# Side-chain edits to a minibinder against Csm2

The starting design is a helical minibinder of 67 residues, modelled against a helical surface of the CRISPR system Cms protein Csm2 from an unclassified Thermosipho. All structures and outcomes here are computed, not measured in an assay.

Target sequence: MHDKKTKDTSSLVKGILERISSLDSLAYYKMEDLISDAEKFGEHLSKNFKANQIRKFHSYISKFWQKFISNKMKYENDQEKFKEDILDELSFVKVYLAYQAGRTKSDVYKDFEKIIGKAIDKVKTSKDFETFKKFYDAILAYHKYYGGKD

Starting binder sequence: SEEEEAEQERNAEILIPIMRELVRRYRAGTGPNAITRAQLQRVVAMFADDIRELLESAQRRIARILQ

Computed backbone of the complex, before any changes:
Amino acid sequence: MHDKKTKDTSSLVKGILERISSLDSLAYYKMEDLISDAEKFGEHLSKNFKANQIRKFHSYISKFWQKFISNKMKYENDQEKFKEDILDELSFVKVYLAYQAGRTKSDVYKDFEKIIGKAIDKVKTSKDFETFKKFYDAILAYHKYYGGKD
Amino acid sequence: SEEEEAEQERNAEILIPIMRELVRRYRAGTGPNAITRAQLQRVVAMFADDIRELLESAQRRIARILQ
């Protein structure tokens, strides 16, 4: 008899991963699907995922977002600069997150890494990064909404 | 403990290839996958606490062996 928790987790996470994987880039993520997925995933995380576990990762994402917003016109008009300042840094923090997921026994942390890592893979342009931030923020908001701990 | 040391050994097996690849990309100097010195420094800083933890674990193991 299979573990119901593992089977249910795999189904939800797998479905979101498949949707994201099918996108040409993240900006194609329809907002209604993005919000629905973020709510379901945020609730999934709320049971066993503590926001403090990603404090360092979150601070890097916040730093990248602030840099992006402060220079939005530049990055929208210069893809090479956007790659150097944002995309390369995202790839580094993705590797960091994968390392943390690899060293933990927490299934929900591994799920977080899978979902966020796949989303980062789909960030190519400034519009993709805006969509990423919406998805990321929505997940954390619903995590808190459903009683997730810090 | 022996369990903690085994866990850190597994962590090192994951982290070392990551660091080796980053150094390789830095040494490439140019090209699509090359990284700058500043980028390498920032990535190493991301892992600083994890690297320190591994080194401390190795030191404790060596001290125990020498006992």

On binder helix 1, I14, L15 and I18 gather around target Y99, with I18 also reaching target V95. Binder I35, in a loop, joins Q39 and V43 of helix 2 against target F92. Further along helix 2, M46 lies against target Y60, F92 and V93, and F47 against target V95, Y96 and Y99.

Polar contacts flank this hydrophobic patch. At one end, binder Q39 and R42 meet target D88 and E89, respectively. At the other, binder D50 and E53 pair with target R103.

Each round edits the binder and is compared with the baseline, the best design up to that point.

## The surface around target Y99

In round 1, the predicted binding call for I14K is a loss. The helix 1 lysine keeps the contact with target Y99 and adds a hydrogen bond to the backbone of target G102. That bond may not repay the cost of bringing a positive charge near target R103. The baseline keeps I14.

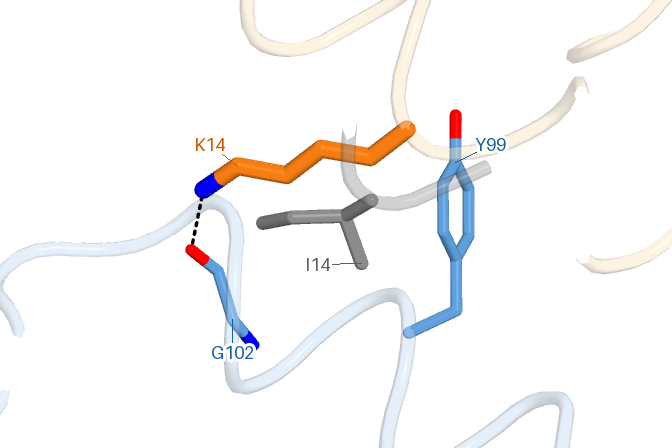
I14K beside target Y99 and G102, with the old side chain gray, the new one orange and target residues blue, as in all close-ups. Here and below, any dashes link polar atoms that lie close in one sampled model; the text goes by what most predictions agree on, which may be fewer bonds.

Round 2 combines L15R, F47Y and L54T, and the variant is predicted to bind far worse than the baseline. Originally, L15 and F47 both touch target Y99, which loop residue L54 only grazes. All three become more polar, possibly disrupting that hydrophobic cluster, but the variant cannot be placed reliably and no single edit can be blamed. None is kept.

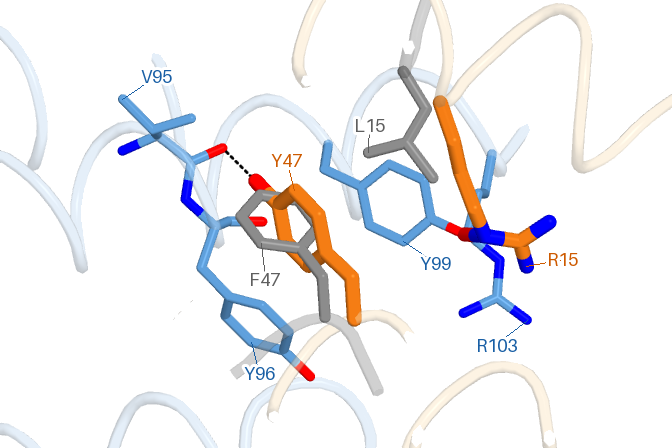
F47Y and L15R, with target V95, Y96, Y99 and R103.

## Along binder helix 2

Following Q39F in round 3, the complex is predicted to be much less stable. Q39 hydrogen-bonds to target D88 while resting against target F92. The variant's binding mode is uncertain, but a phenyl ring cannot supply that bond and presumably suits the acidic surroundings poorly. Q39 stays.

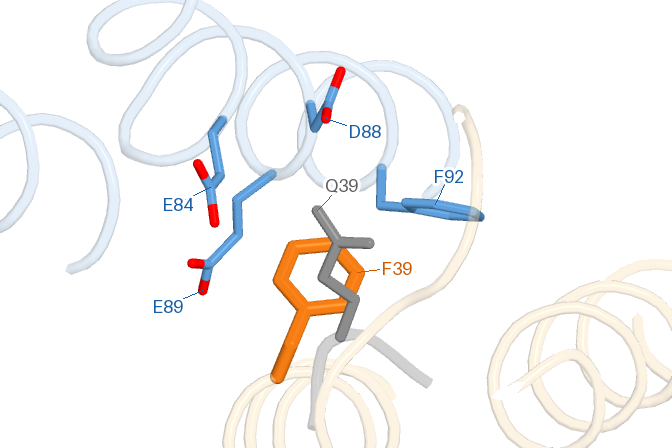
Q39F, with target E84, D88, E89 and F92.

With F47L in round 4, binding is expected to decrease. Leucine still touches target Y96 and Y99 but no longer reaches target V95. The larger aromatic ring appears to fill this space better, and F47 is retained.

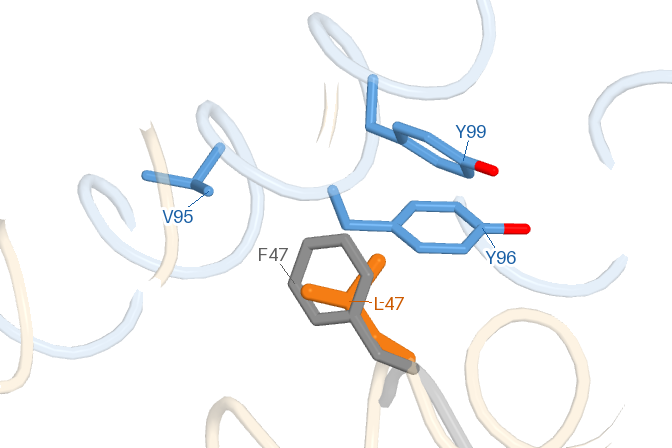
F47L, with target V95, Y96 and Y99.

In round 5, M46N brings a large predicted loss. Methionine lies among target Y60, F92 and V93, and its backbone hydrogen-bonds to target K56. No dependable arrangement emerges for the variant, although a short, polar asparagine would plausibly leave this hydrophobic site underfilled. The edit is dropped.

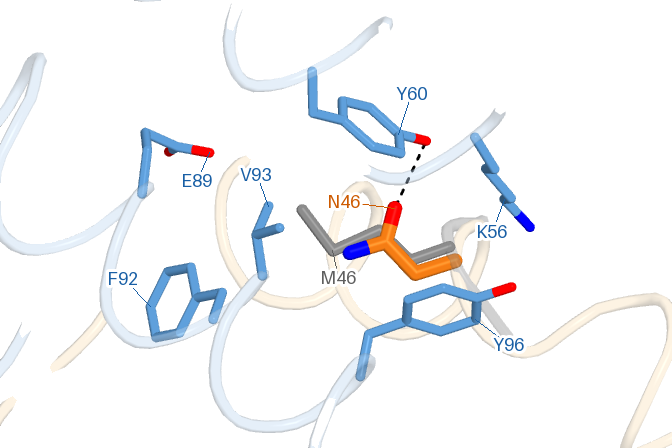
M46N, with target K56, Y60, E89, F92, V93 and Y96.

Round 6 tries Q39W, which is computed to bind far worse than the baseline. As with phenylalanine, the position on the target is unresolved. Together, the results suggest that a bulky ring is a poor substitute for a flexible polar side chain beside target D88. The baseline is unchanged.

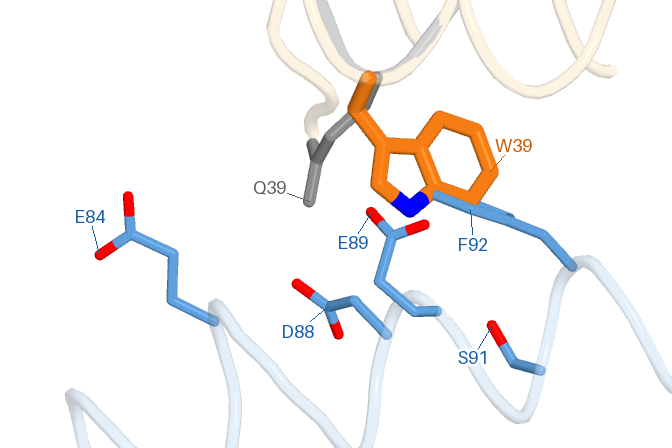
Q39W laid onto the earlier design's pose, with target E84, D88, E89, S91 and F92.

## Around the hydrophobic patch

Following L22F in round 7, the modelled complex is much more stable. L22, on helix 1, makes no lasting contact with the target, whereas phenylalanine reaches target F92 and V95. The ring probably covers hydrophobic surface that leucine leaves open. L22F enters the baseline.

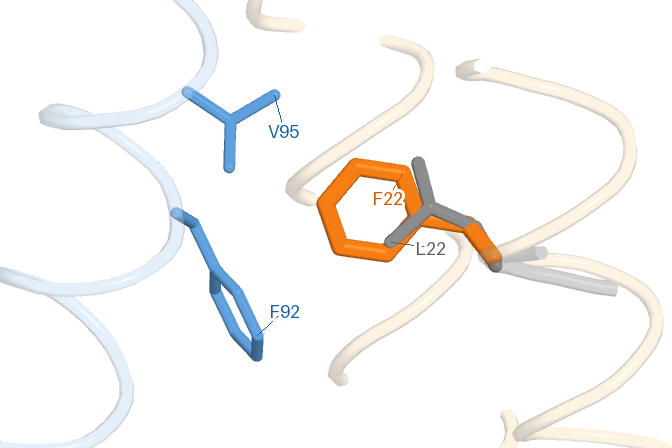
L22F, with target F92 and V95.

With I35V in round 8, binding is expected to stay about level. Either side chain touches target F92 from the loop, so isoleucine's extra carbon seems to add little. I35 remains.

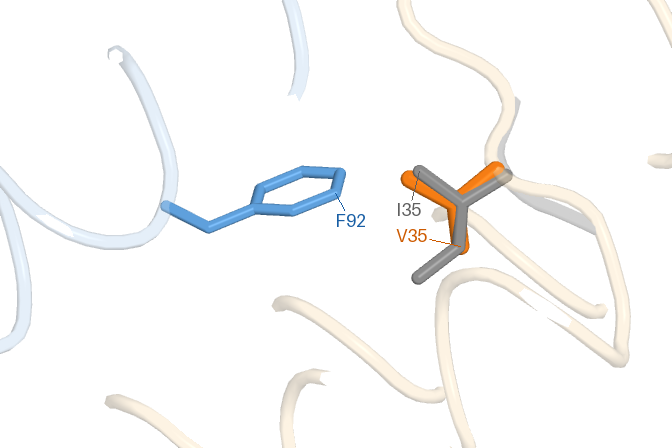
I35V, with target F92.

In round 9, the prediction for A48V is essentially no change. A48, on helix 2, only brushes target K56, and valine has no consistent partner. Binder M46 also loses a contact it makes with target Y96 in the baseline, at no evident cost. Position 48 appears peripheral, and the edit is not adopted.

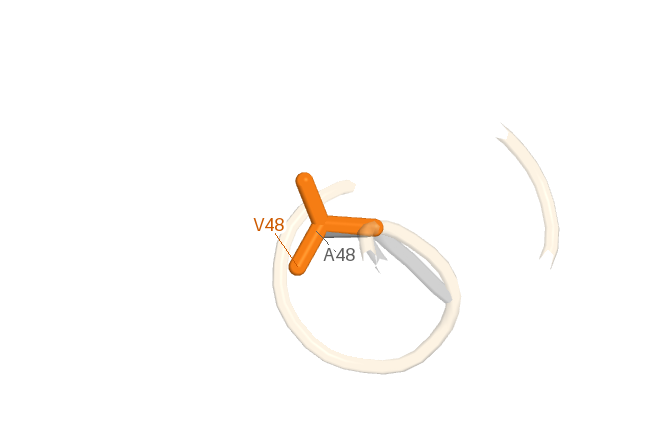
A48V, with no target residue close enough to be drawn.

## The edge near target R103

Round 10 introduces I14L, which is predicted to bind better than the baseline. Isoleucine touches only target Y99, while leucine extends to target G102 and R103, and binder N11 now meets R103 too. Branching farther from the backbone may improve the fit without the charge that lysine brings. I14L is carried forward.

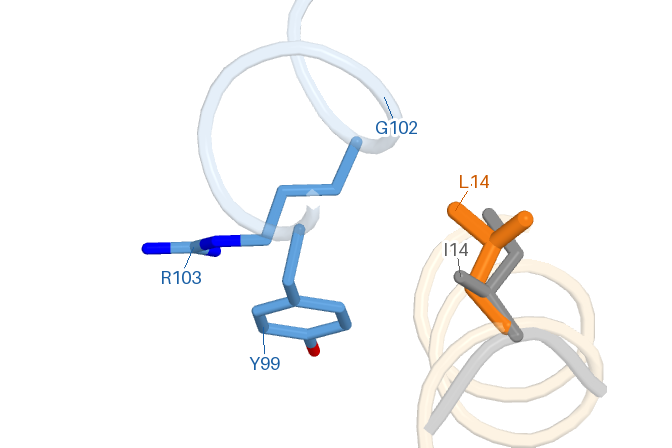
I14L, with target Y99, G102 and R103.

Following N11W in round 11, the complex is predicted to be much less stable. Both side chains lie against target R103 from helix 1, so the contacts do not explain the drop. N11 is kept.

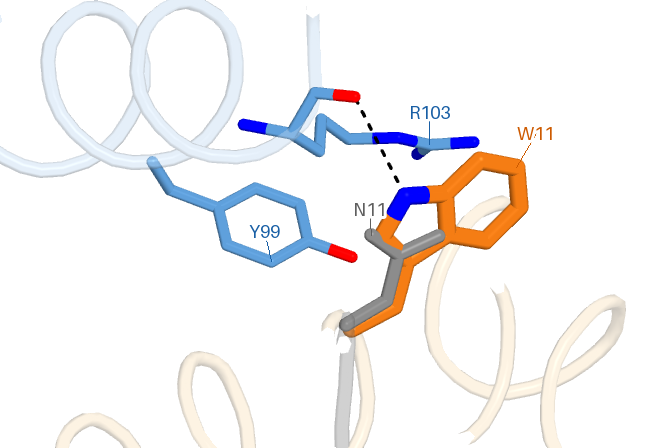
N11W, with target Y99 and R103.

With D50E, L55S and S57A together in round 12, binding is expected to increase. D50 touches target Y99, hydrogen-bonds to target Q100 and forms a salt bridge with target R103. The longer glutamate keeps the Y99 and Q100 contacts, switches its salt bridge to target K56, and both touches and hydrogen-bonds to target Y96.

Positions 55, in a loop, and 57, on helix 3, have no persistent target contact before or after. D50E is therefore the plausible contributor, but it is not tested alone. All three edits join the baseline.

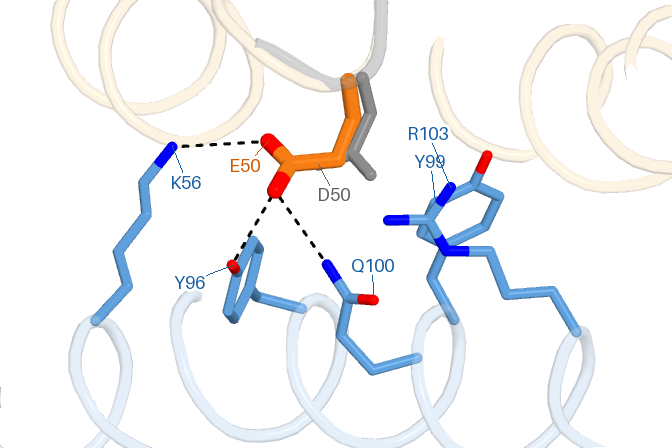
D50E, with target K56, Y96, Y99, Q100 and R103.

## The flanks of target F92 and Y99

In round 13, the predicted call for V43Y is a loss. Tyrosine keeps valine's contact with target F92 and adds packing and a hydrogen bond with target E89, while binder R25 settles against F92. However, binder F22 loses target V95, and binder Q39 loses both D88 and F92. The large ring seems to displace useful neighbours, and V43 stays.

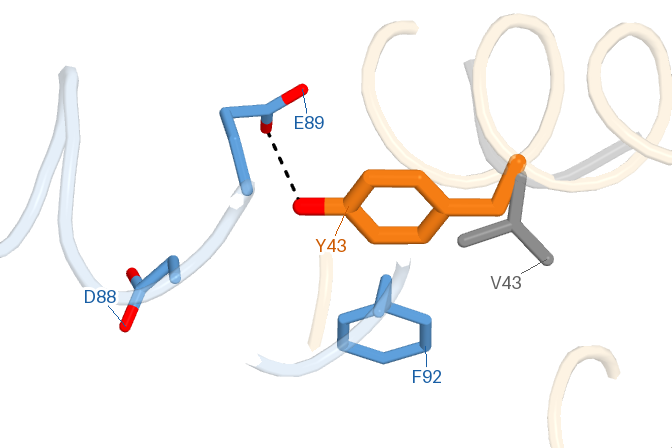
V43Y, with target D88, E89 and F92.

Round 14 tests F22I, which is expected to bind worse than the baseline. Isoleucine only skims target F92 and misses target V95. Like the original leucine, it appears too short to span the gap. F22 is retained.

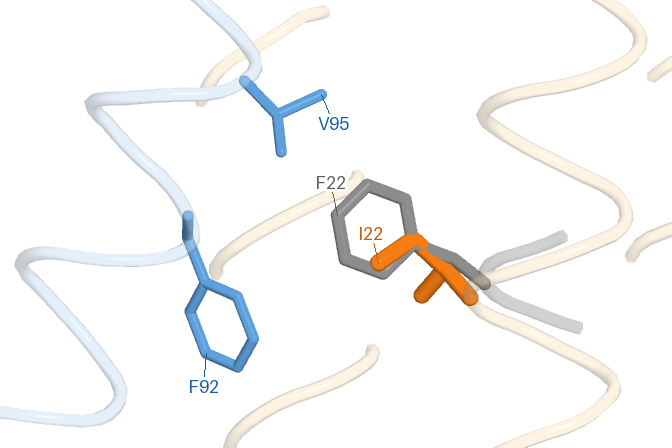
F22I, with target F92 and V95.

Following V43I in round 15, the modelled complex is about equally stable. Isoleucine rests on target F92 as valine does, suggesting room for one more carbon, though not for a tyrosine ring. The baseline keeps valine.

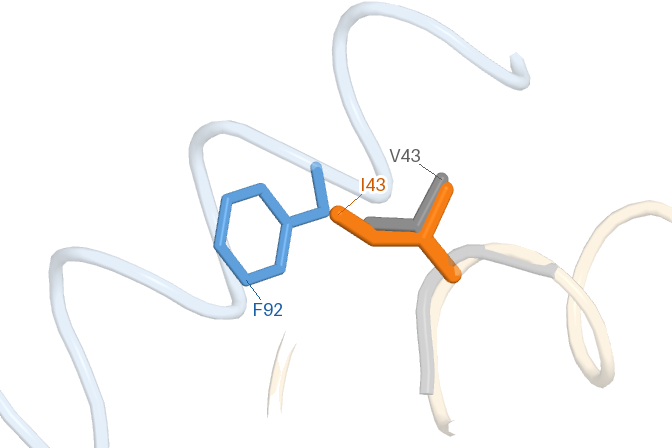
V43I, with target F92.

With F22Y, R25K and I35A in round 16, binding is expected to fall sharply. Y22 still touches target F92 and V95, but the faint contact of helix 1 residue 25 with F92 disappears, as does the firmer one from residue 35. Reduced cover of F92 or a poorly accommodated hydroxyl could be responsible, and the round cannot separate these possibilities. None is carried forward.

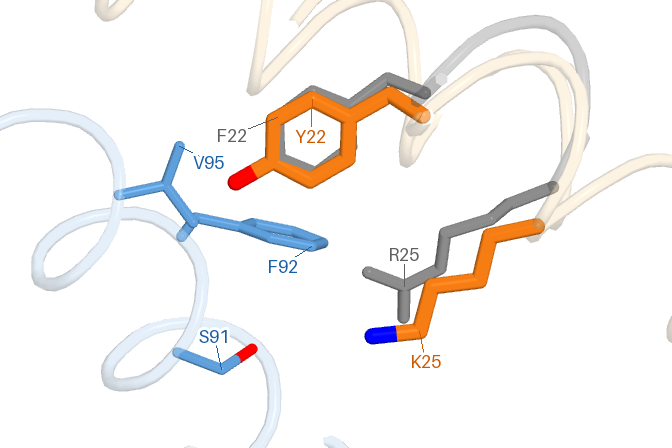
F22Y and R25K, with target S91, F92 and V95.

In round 17, Q39K leaves predicted binding about unchanged. Lysine keeps the contact with target F92, forms salt bridges with target E84 and D88, and hydrogen-bonds to the E84 backbone. Unlike the aromatic replacements, it suits this acidic edge, though the cost of shedding water may offset its new bonds. Q39 remains.

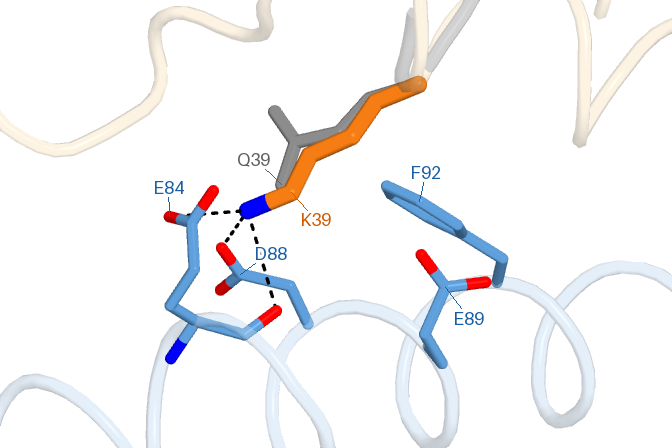
Q39K, with target E84, D88, E89 and F92.

Round 18 makes L15Y, which is predicted to bind far worse than the baseline. Both side chains touch target Y99, leaving the size of the loss unexplained by the contacts. L15 is kept.

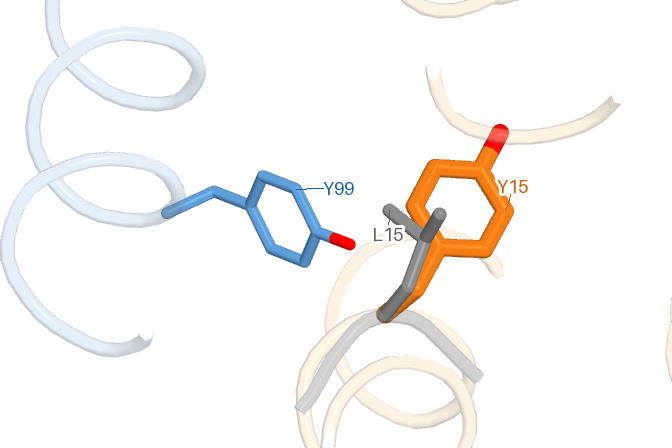
L15Y, with target Y99.

## What the target wants from a binder

The best design is that of round 12, carrying I14L, L22F, D50E, L55S and S57A. Its interface is modelled with confidence, and it is predicted to bind far better than the starting design.

Final binder sequence: SEEEEAEQERNAELLIPIMREFVRRYRAGTGPNAITRAQLQRVVAMFADEIRELSEAAQRRIARILQ

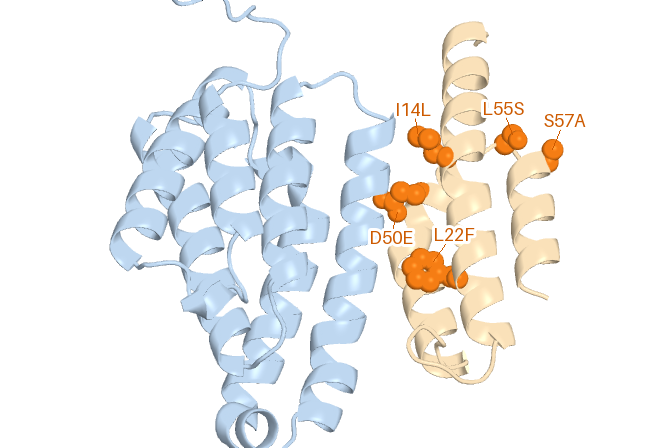
The whole final complex, with the target pale blue, the binder pale orange and side chains that differ from the start as orange spheres.

The predictions favor close hydrophobic cover of target F92, V95, Y96 and Y99. On the binder, that means phenylalanine at 22 and 47, methionine at 46, and leucine at 14 and 15, alongside the untested I18. Either valine or isoleucine serves at 35 and 43.

At the acidic edge around target D88 and E89, they favor glutamine or lysine at binder position 39, next to the salt bridge from R42. At the basic edge, binder D49 and E50 pair with target K56, and binder E53 with target R103. Support for glutamate at 50 comes only from a combined edit.

The predictions argue against aliphatic replacements for binder F22 and F47, asparagine at 46, lysine at 14, and the bulky rings tried at 11, 15, 39 and 43. An added hydrogen bond or salt bridge does not by itself improve predicted binding, and the largest gain comes from a ring that reaches uncovered hydrophobic surface.